Editing a minibinder against a MurNAc-LAA domain

The target is a MurNAc-LAA domain-containing protein from Chloroflexota.

Target sequence: MGIIAGHWQSDSGAICDDGLQEVDVNLQIAQATVELLRAQGYRAELLAEFDPALDGYVAAALVSVHCDSCVADLSGFKVARLTDSAVPETEDRLVDALYQAYEVETGLAPHPNTITNDMRQYHAFRRIAPATPGAIIECGFLGGDRLMLTHQQDRVARGIAEGIIAFLSPE

Starting binder sequence: QEFYAERDGDSYLLSDADGNVLMRIEDYDLSPSSISDDATARENFEYFARKYFANPAMVENAIRLAEENGLI

Computed backbone of the complex, before any changes:
């Protein structure tokens, strides 16, 4: 299965006033998530934002790891998938598993009202094989959730990894 | 801080003087349906610029450069 480090090898992502860049946070979380999946015996690989491997990508799942903007007064996470999925029931199960596990592990509340159409039309979802289930997670706001995203990345990565494992091994 | 613009396929890039890419925006992101229905390219670009840059001066510079290059 594939884990995208959002913005990695593409751009900075969000840039906060203190110089923190989203890409560094995304890469750290995505690397930790891959390590946890591998430690549990899953084949997992780290992917760049526009990795050539995404063209026709066949896997049990693809999850893209991002963080939202540096606004200080918003908090929460969100998970989205492709609007017109070829595998909507499978992808809904992936999305639901991520929502459940991430909330349990981090204690962050879902923030689905800020999901945009560009998230539902995320470039990787349109490049991967139609039968490959894909999701994007915005792990929290770099401002409002700063402590979680920079100092408690073990909980963040565990939330993502446990959601993926629950999806891959139902029951 | 001075930004430099370039086209890379379906993407518009803003870089600093050292060549670091500070913002990447795809053509799809500026479409009317990207953020909400009936949004203009300018409204969508401003949305993404504010998500990318916490510093208002950087947002203003990104908007100005996009205008100068005919993106918005």
């Amino acid at each position: 299965m594939g884990i995208i480090a959002g913005h990695w090898q593409s751009d900075s992502g969000a840039i906060c006033d203190d110089g923190l860049q989203e890409v560094d946070v995304n890469l750290q979380i995505a690397q930790a998530t891959v390590e946890l999946l591998r430690a549990q015996g899953y084949r997992a690989e780290l992917l760049a934002e526009f990795d050539p491997a995404l063209d026709g990508y066949v896997a049990a799942a693809l999850v893209s790891v991002h963080c939202d903007s540096c606004v200080a007064d918003l908090s929460g996470f969100k998970v989205a998938r492709l609007t017109d999925s070829a595998v909507p029931e499978t992808e809904d199960r992936l999305v639901d598993a991520l929502y459940q596990a991430y909330e349990v592990e981090t204690g962050l509340a879902p923030h689905p009202n800020t999901i945009t159409n560009d998230m539902r039309q995320y470039h990787a979802f349109r490049r991967i094989a139609p039968a490959t289930p894909g999701a994007i997670i915005e792990c929290g706001f770099l401002g409002g959730d700063r402590l979680m995203l920079t100092h408690q990345q073990d909980r963040v990565a565990r939330g993502i990894a446990e959601g993926i494992i629950a999806f891959l091994s139902p029951e | 801080q001075e930004f430099y613009a370039e086209r890379d396929g379906d993407s518009y890039l803003l870089s600093d003087a050292d060549g670091n890419v500070l913002m990447r925006i795809e053509d799809y992101d500026l479409s009317p349906s990207s953020i909400s229905d009936d949004a203009t390219a300018r409204e969508n670009f401003e949305y993404f610029a504010r998500k990318y840059f916490a510093n208002p001066a950087m947002v203003e510079n990104a908007i100005r450069l996009a205008e100068e290059n005919g993106l918005i």

All structures here are computed, and the binding outcomes are judged from those models rather than measured.

With Asp37 to Glu installed, the binder is predicted to prove equivalent to the starting design. Asp37, in a loop, only grazes target Asn117, and the longer Glu holds no lasting contact. Binder Lys51 gains a salt bridge to target Glu138, without evident benefit. The starting design remains the current lead.

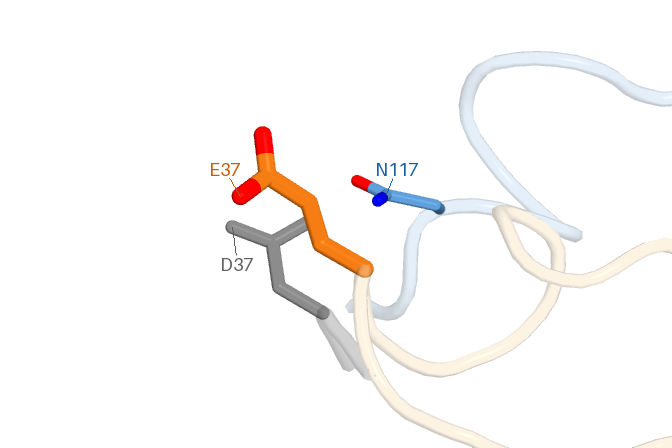
Asp37 to Glu near target Asn117, with the old side chain gray, the new one orange and target residues blue. The close-ups each come from a single predicted structure, whose polar contacts are dashed; the text follows the consensus of the predictions, so the two can differ.

Binding, given Asp29 to Tyr, is predicted to drop sharply. Asp29, in a loop, sits near the like charge of target Asp118, whereas Tyr lies against that residue and hydrogen bonds to the target's His123 backbone. These apparently favorable contacts do not explain the loss, and Asp29 stays.

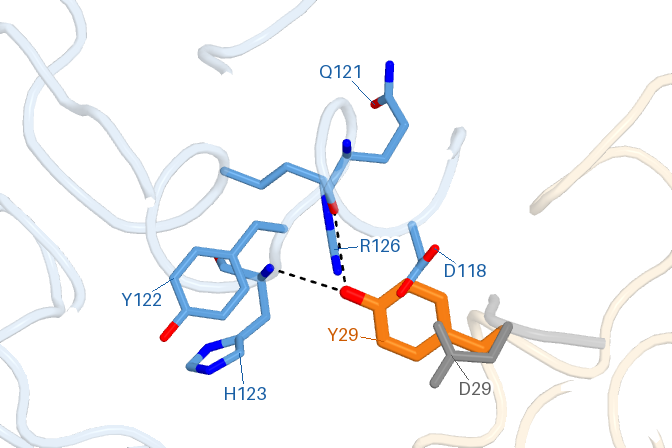
Asp29 to Tyr beside target Asp118, Gln121, Tyr122, His123 and Arg126.

The Glu26 to Leu variant, set against the current lead, is a stronger binder in the model. Both side chains reach from the third strand to target Phe50 and His123. Leu probably suits these rings because it covers them without burying a charge. This design becomes the current lead.

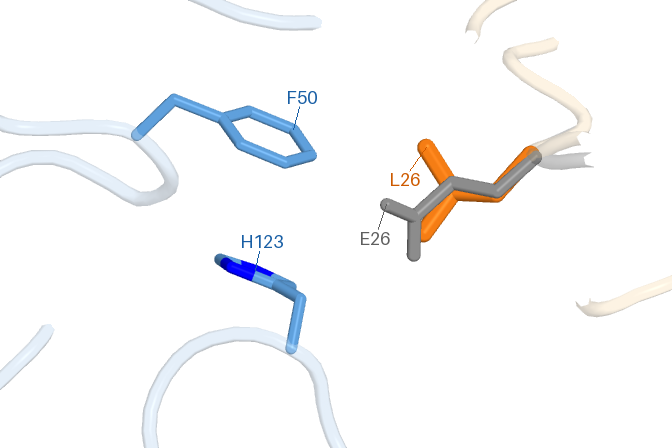
Glu26 to Leu with target Phe50 and His123.

Bearing Val21 to His, the binder is expected to bind with essentially unchanged strength. Either loop residue rests on target Asp11 and pairs its backbone with target Ser12. His trades packing on target Ser10 for a hydrogen bond to its backbone, apparently an even exchange. Val21 is retained.

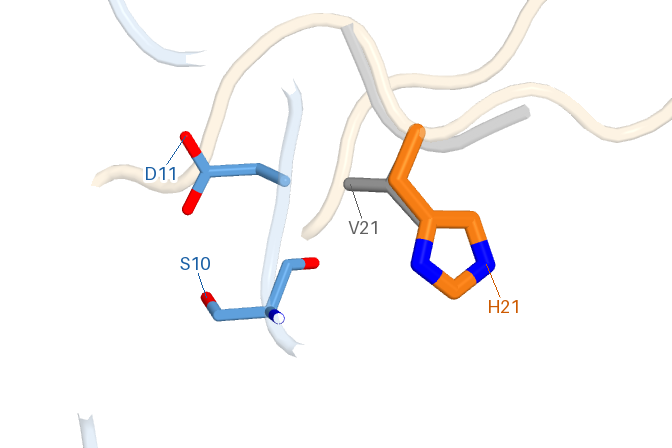
Val21 to His with target Ser10 and Asp11.

With Leu26 to Tyr and Lys51 to Leu installed, the binder is predicted to prove far inferior, with no reliable placement on the target. Tyr may crowd target Phe50 and His123, while Leu in the first helix cannot replace the salt bridge from Lys51 to target Asp68. Either could be responsible, and neither is kept.

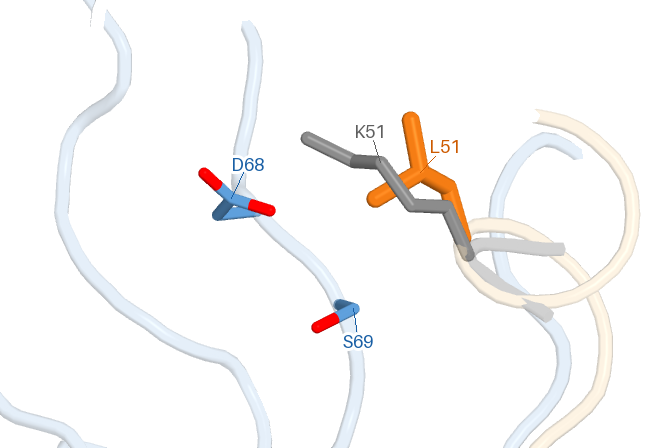
Lys51 to Leu near target Asp68 and Ser69, with the variant laid onto the earlier design's pose.

Predicted binding, given Leu22 to Ala and Phe48 to Arg, drops. On the third strand, Ala keeps the backbone hydrogen bond to target Ser12 but loses Leu's packing against target Ile15. In the first helix, Arg forms a salt bridge with target Asp118, where Phe had packed. Lost nonpolar contact may outweigh the new charge pair, although the effects cannot be separated. Both edits are discarded.

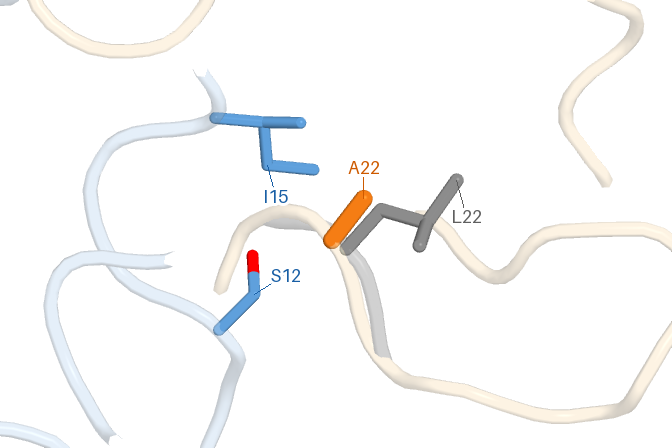
Leu22 to Ala with target Ser12 and Ile15.

The variant with Ser34 to Gly and Ser36 to Gly is a stronger predicted binder than the current lead. Loop position 34 keeps its backbone bond to target Asp118 but loses the one to Asn117, which position 36 still only brushes. Binder Asp29 no longer sits close to the charge of target Asp118. Glycine's flexibility may let the loop settle more comfortably, and the pair passes into the current lead.

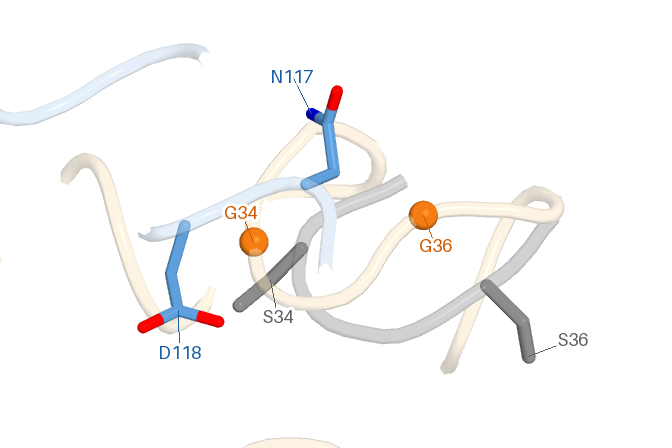
Ser34 to Gly and Ser36 to Gly with target Asn117 and Asp118.

Bearing Tyr28 to Glu, the binder is predicted to bind less strongly. This loop Tyr lies against target Gln121 and Arg126, while Glu instead makes a salt bridge to Arg126. An exposed charge pair seems a poor substitute for the ring's broad surface, so Tyr28 stays.

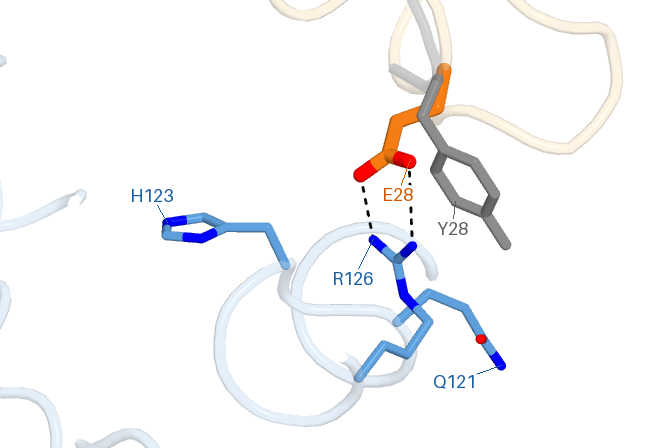
Tyr28 to Glu with target Gln121, His123 and Arg126.

With Gly34 to His installed, the binder is expected to prove inferior. His reaches target Gln121 but gives up the backbone bond to target Asp118. Binder Tyr28 loses its own contact with Gln121, and the loop's bonds to target Asn117 rearrange. The added bulk appears to displace the loop, and Gly34 is retained.

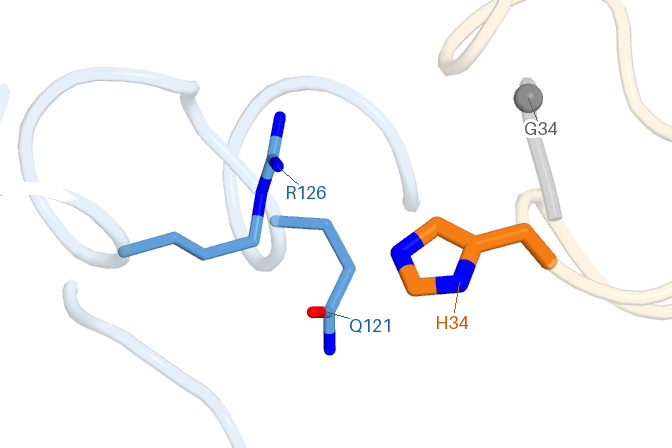
Gly34 to His near target Gln121 and Arg126, with the old binder laid onto the new pose.

Binding, given Asp29 to Tyr together with Asp37 to Glu, drops steeply in the prediction. Tyr29 again meets target Asp118 and the His123 backbone, while Glu37 just skims target Asn117. Binder Ser33 loses its backbone bond to Asn117. Tyr29 is the likelier cause, given its earlier result alone, and the current lead is unchanged.

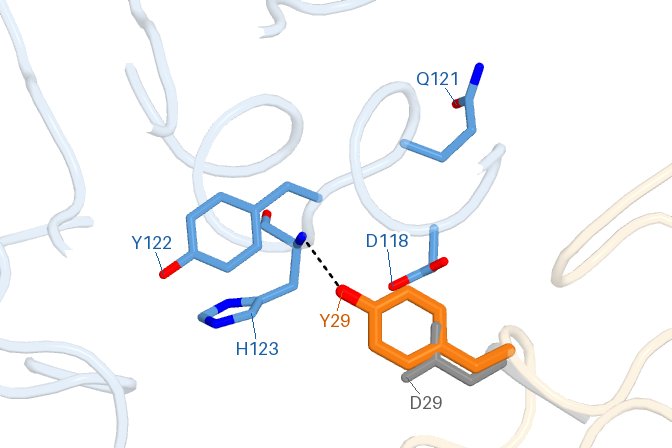
Asp29 to Tyr among target Asp118, Gln121, Tyr122 and His123.

The Asp37 to Glu variant, set against the current lead, is predicted to be a stronger binder. Neither side chain contacts the target consistently. However, binder Ser33 now bonds through its side chain to target Asn117 and the Asp118 backbone, and Gly34 gains a backbone bond to Asn117. The benefit thus seems indirect and, since the same edit was neutral at the start, may depend on the loop glycines. Glu37 joins the current lead.

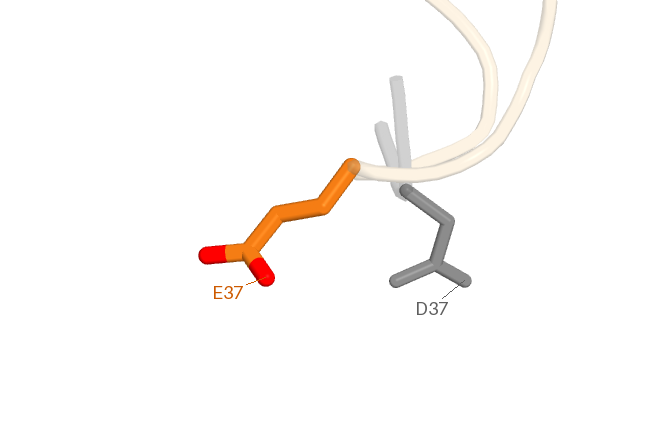
Asp37 to Glu, with no target residue close enough to be drawn.

Bearing Met23 to Arg, the binder is predicted to bind far less strongly, and no convincing complex emerges. Met23, on the third strand, makes only glancing contact with target Asp11, which does not account for so large a loss. Arg may put charge where the binder needs nonpolar packing. Met23 stays.

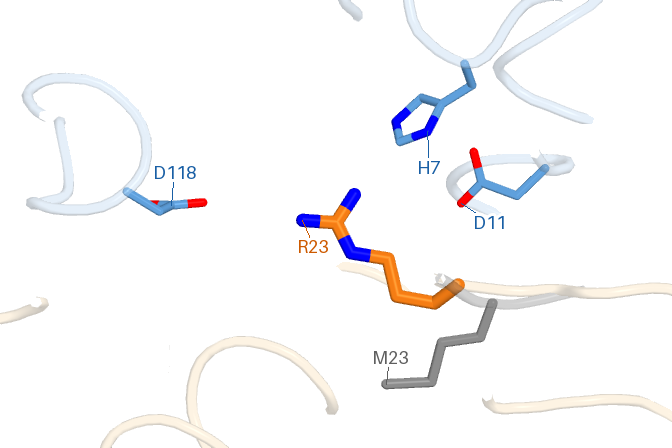
Met23 to Arg near target His7, Asp11 and Asp118.

With Tyr28 to Glu installed in the current lead, the binder is again predicted to prove inferior. The ring's contact with target Arg126 disappears, and Glu, this time without a salt bridge, merely grazes target Gln121 and His123. The bonds recently gained by binder Ser33 and Gly34 also vanish. The ring may help steady the loop, and it is kept.

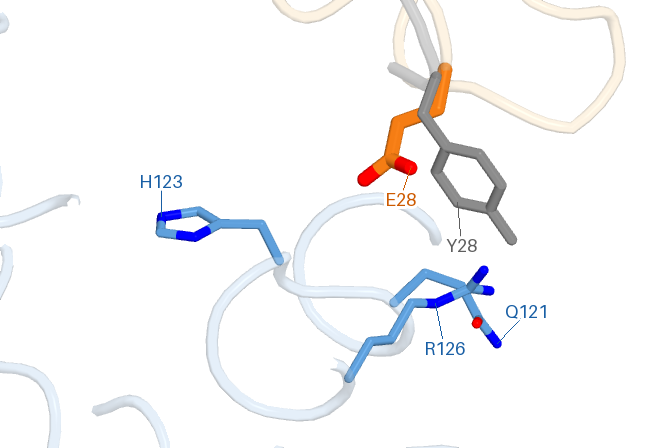
Tyr28 to Glu beside target Gln121, His123 and Arg126.

Modelled binding, given Asp29 to Gln, stays level. Gln hydrogen bonds to target Asp118, which Asp hardly reaches. Meanwhile, binder Tyr28 shifts from target Arg126 toward Asp118 and His123, and binder Ser33 trades its side-chain bonds for a backbone one. Gains and losses appear to cancel, and Asp29 remains.

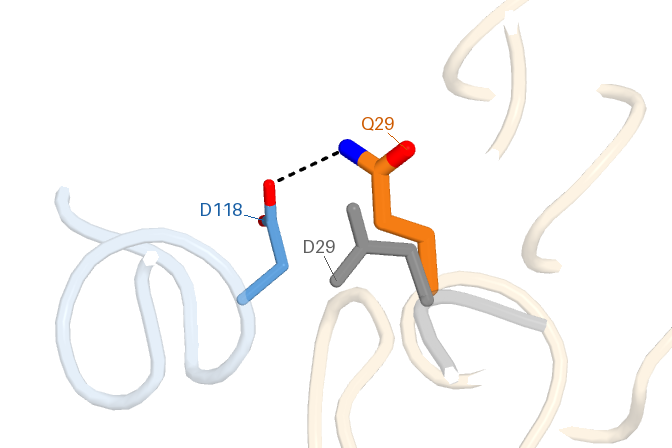
Asp29 to Gln with target Asp118.

The Gly34 to Ser variant is a weaker predicted binder than the current lead. Ser preserves the backbone bonds to target Asn117 and Asp118, but binder Ser33 loses its side-chain bonds and Ile35 its backbone pairing with Asn117. Even a small side chain seems to disturb the neighbors, suggesting that Gly34 matters in its own right. It is retained.

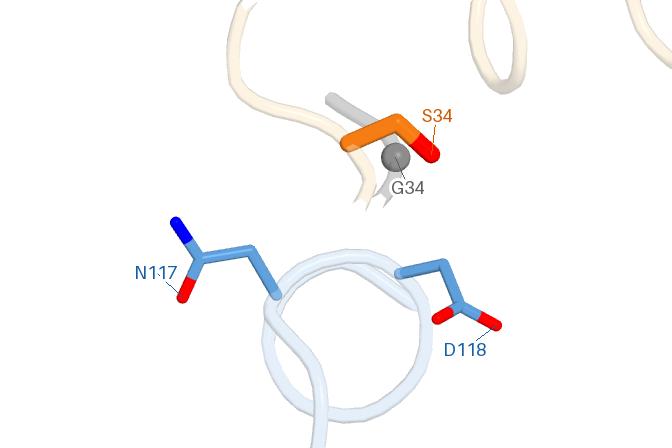
Gly34 to Ser with target Asn117 and Asp118.

Bearing Lys51 to Met and Ala54 to Asp, the binder is expected to bind much less strongly, with no dependable docking position. Met cannot make Lys51's salt bridges to target Asp68 and Glu138. Asp introduces charge where loop residue Ala54 nestles against target Cys16 and Cys70 and pairs its backbone with Ile15. Either edit could be harmful, and both are dropped.

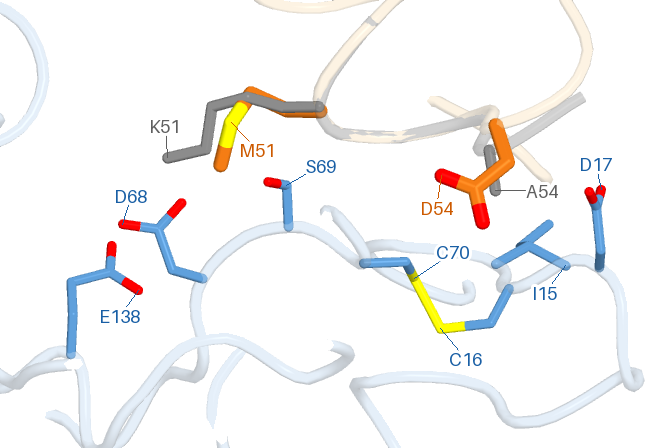
Lys51 to Met and Ala54 to Asp near target Ile15, Cys16, Asp17, Asp68, Ser69, Cys70 and Glu138.

With Asn20 to Lys installed, the binder is predicted to prove equivalent. This loop Asn has no persistent partner, whereas Lys hydrogen bonds to target Gln21. Binder Lys51 loses its salt bridge to target Glu138, perhaps offsetting the gain. Asn20 stays.

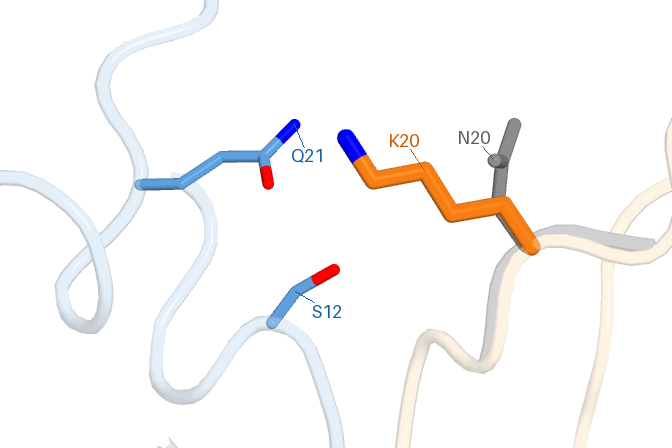
Asn20 to Lys near target Ser12 and Gln21.

The best design overall carries Glu26 to Leu, Ser34 to Gly, Ser36 to Gly and Asp37 to Glu. Its interface is confidently modelled, and its predicted binding is far better than that of the starting design.

Final binder sequence: QEFYAERDGDSYLLSDADGNVLMRILDYDLSPSGIGEDATARENFEYFARKYFANPAMVENAIRLAEENGLI

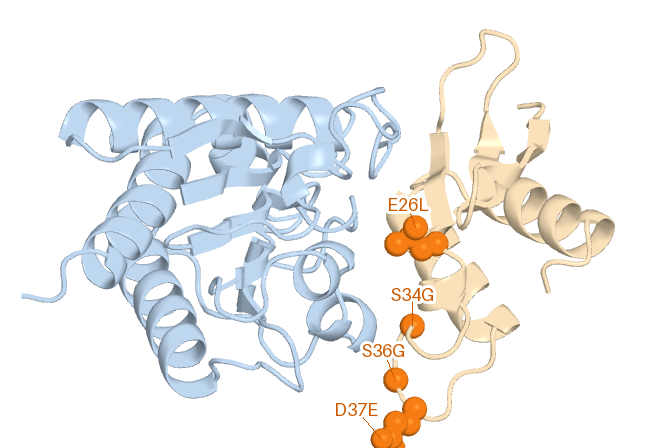
The final complex, with the target pale blue, the binder pale orange and side chains that differ from the start as orange spheres.

The predictions favor nonpolar Leu26 against target Phe50 and His123, aromatic Tyr28 beside target Arg126, and a flexible loop in which Ser33, Gly34 and Ile35 hydrogen bond to the target's Asn117 and Asp118 segment. Gly36 and Glu37 accompany that loop, with Glu37 seemingly helping indirectly.

Binder Val21, Leu22, Arg24 and Tyr52 through Ala54 hold the target stretch from Ser10 to Cys16, while Tyr47 rests on target Thr116. Positive Lys51 facing target Asp68 and Glu138, small Ala54, and nonpolar Leu22 and Phe48 all appear worth keeping, though they were changed only in paired edits.

The models disfavor Arg at binder position 23, Glu at 28, Tyr at 29, and Ser or His at 34. Added hydrogen bonds at positions 20, 21 and 29 bring no predicted gain, so a new polar contact is best judged alongside the contacts it displaces.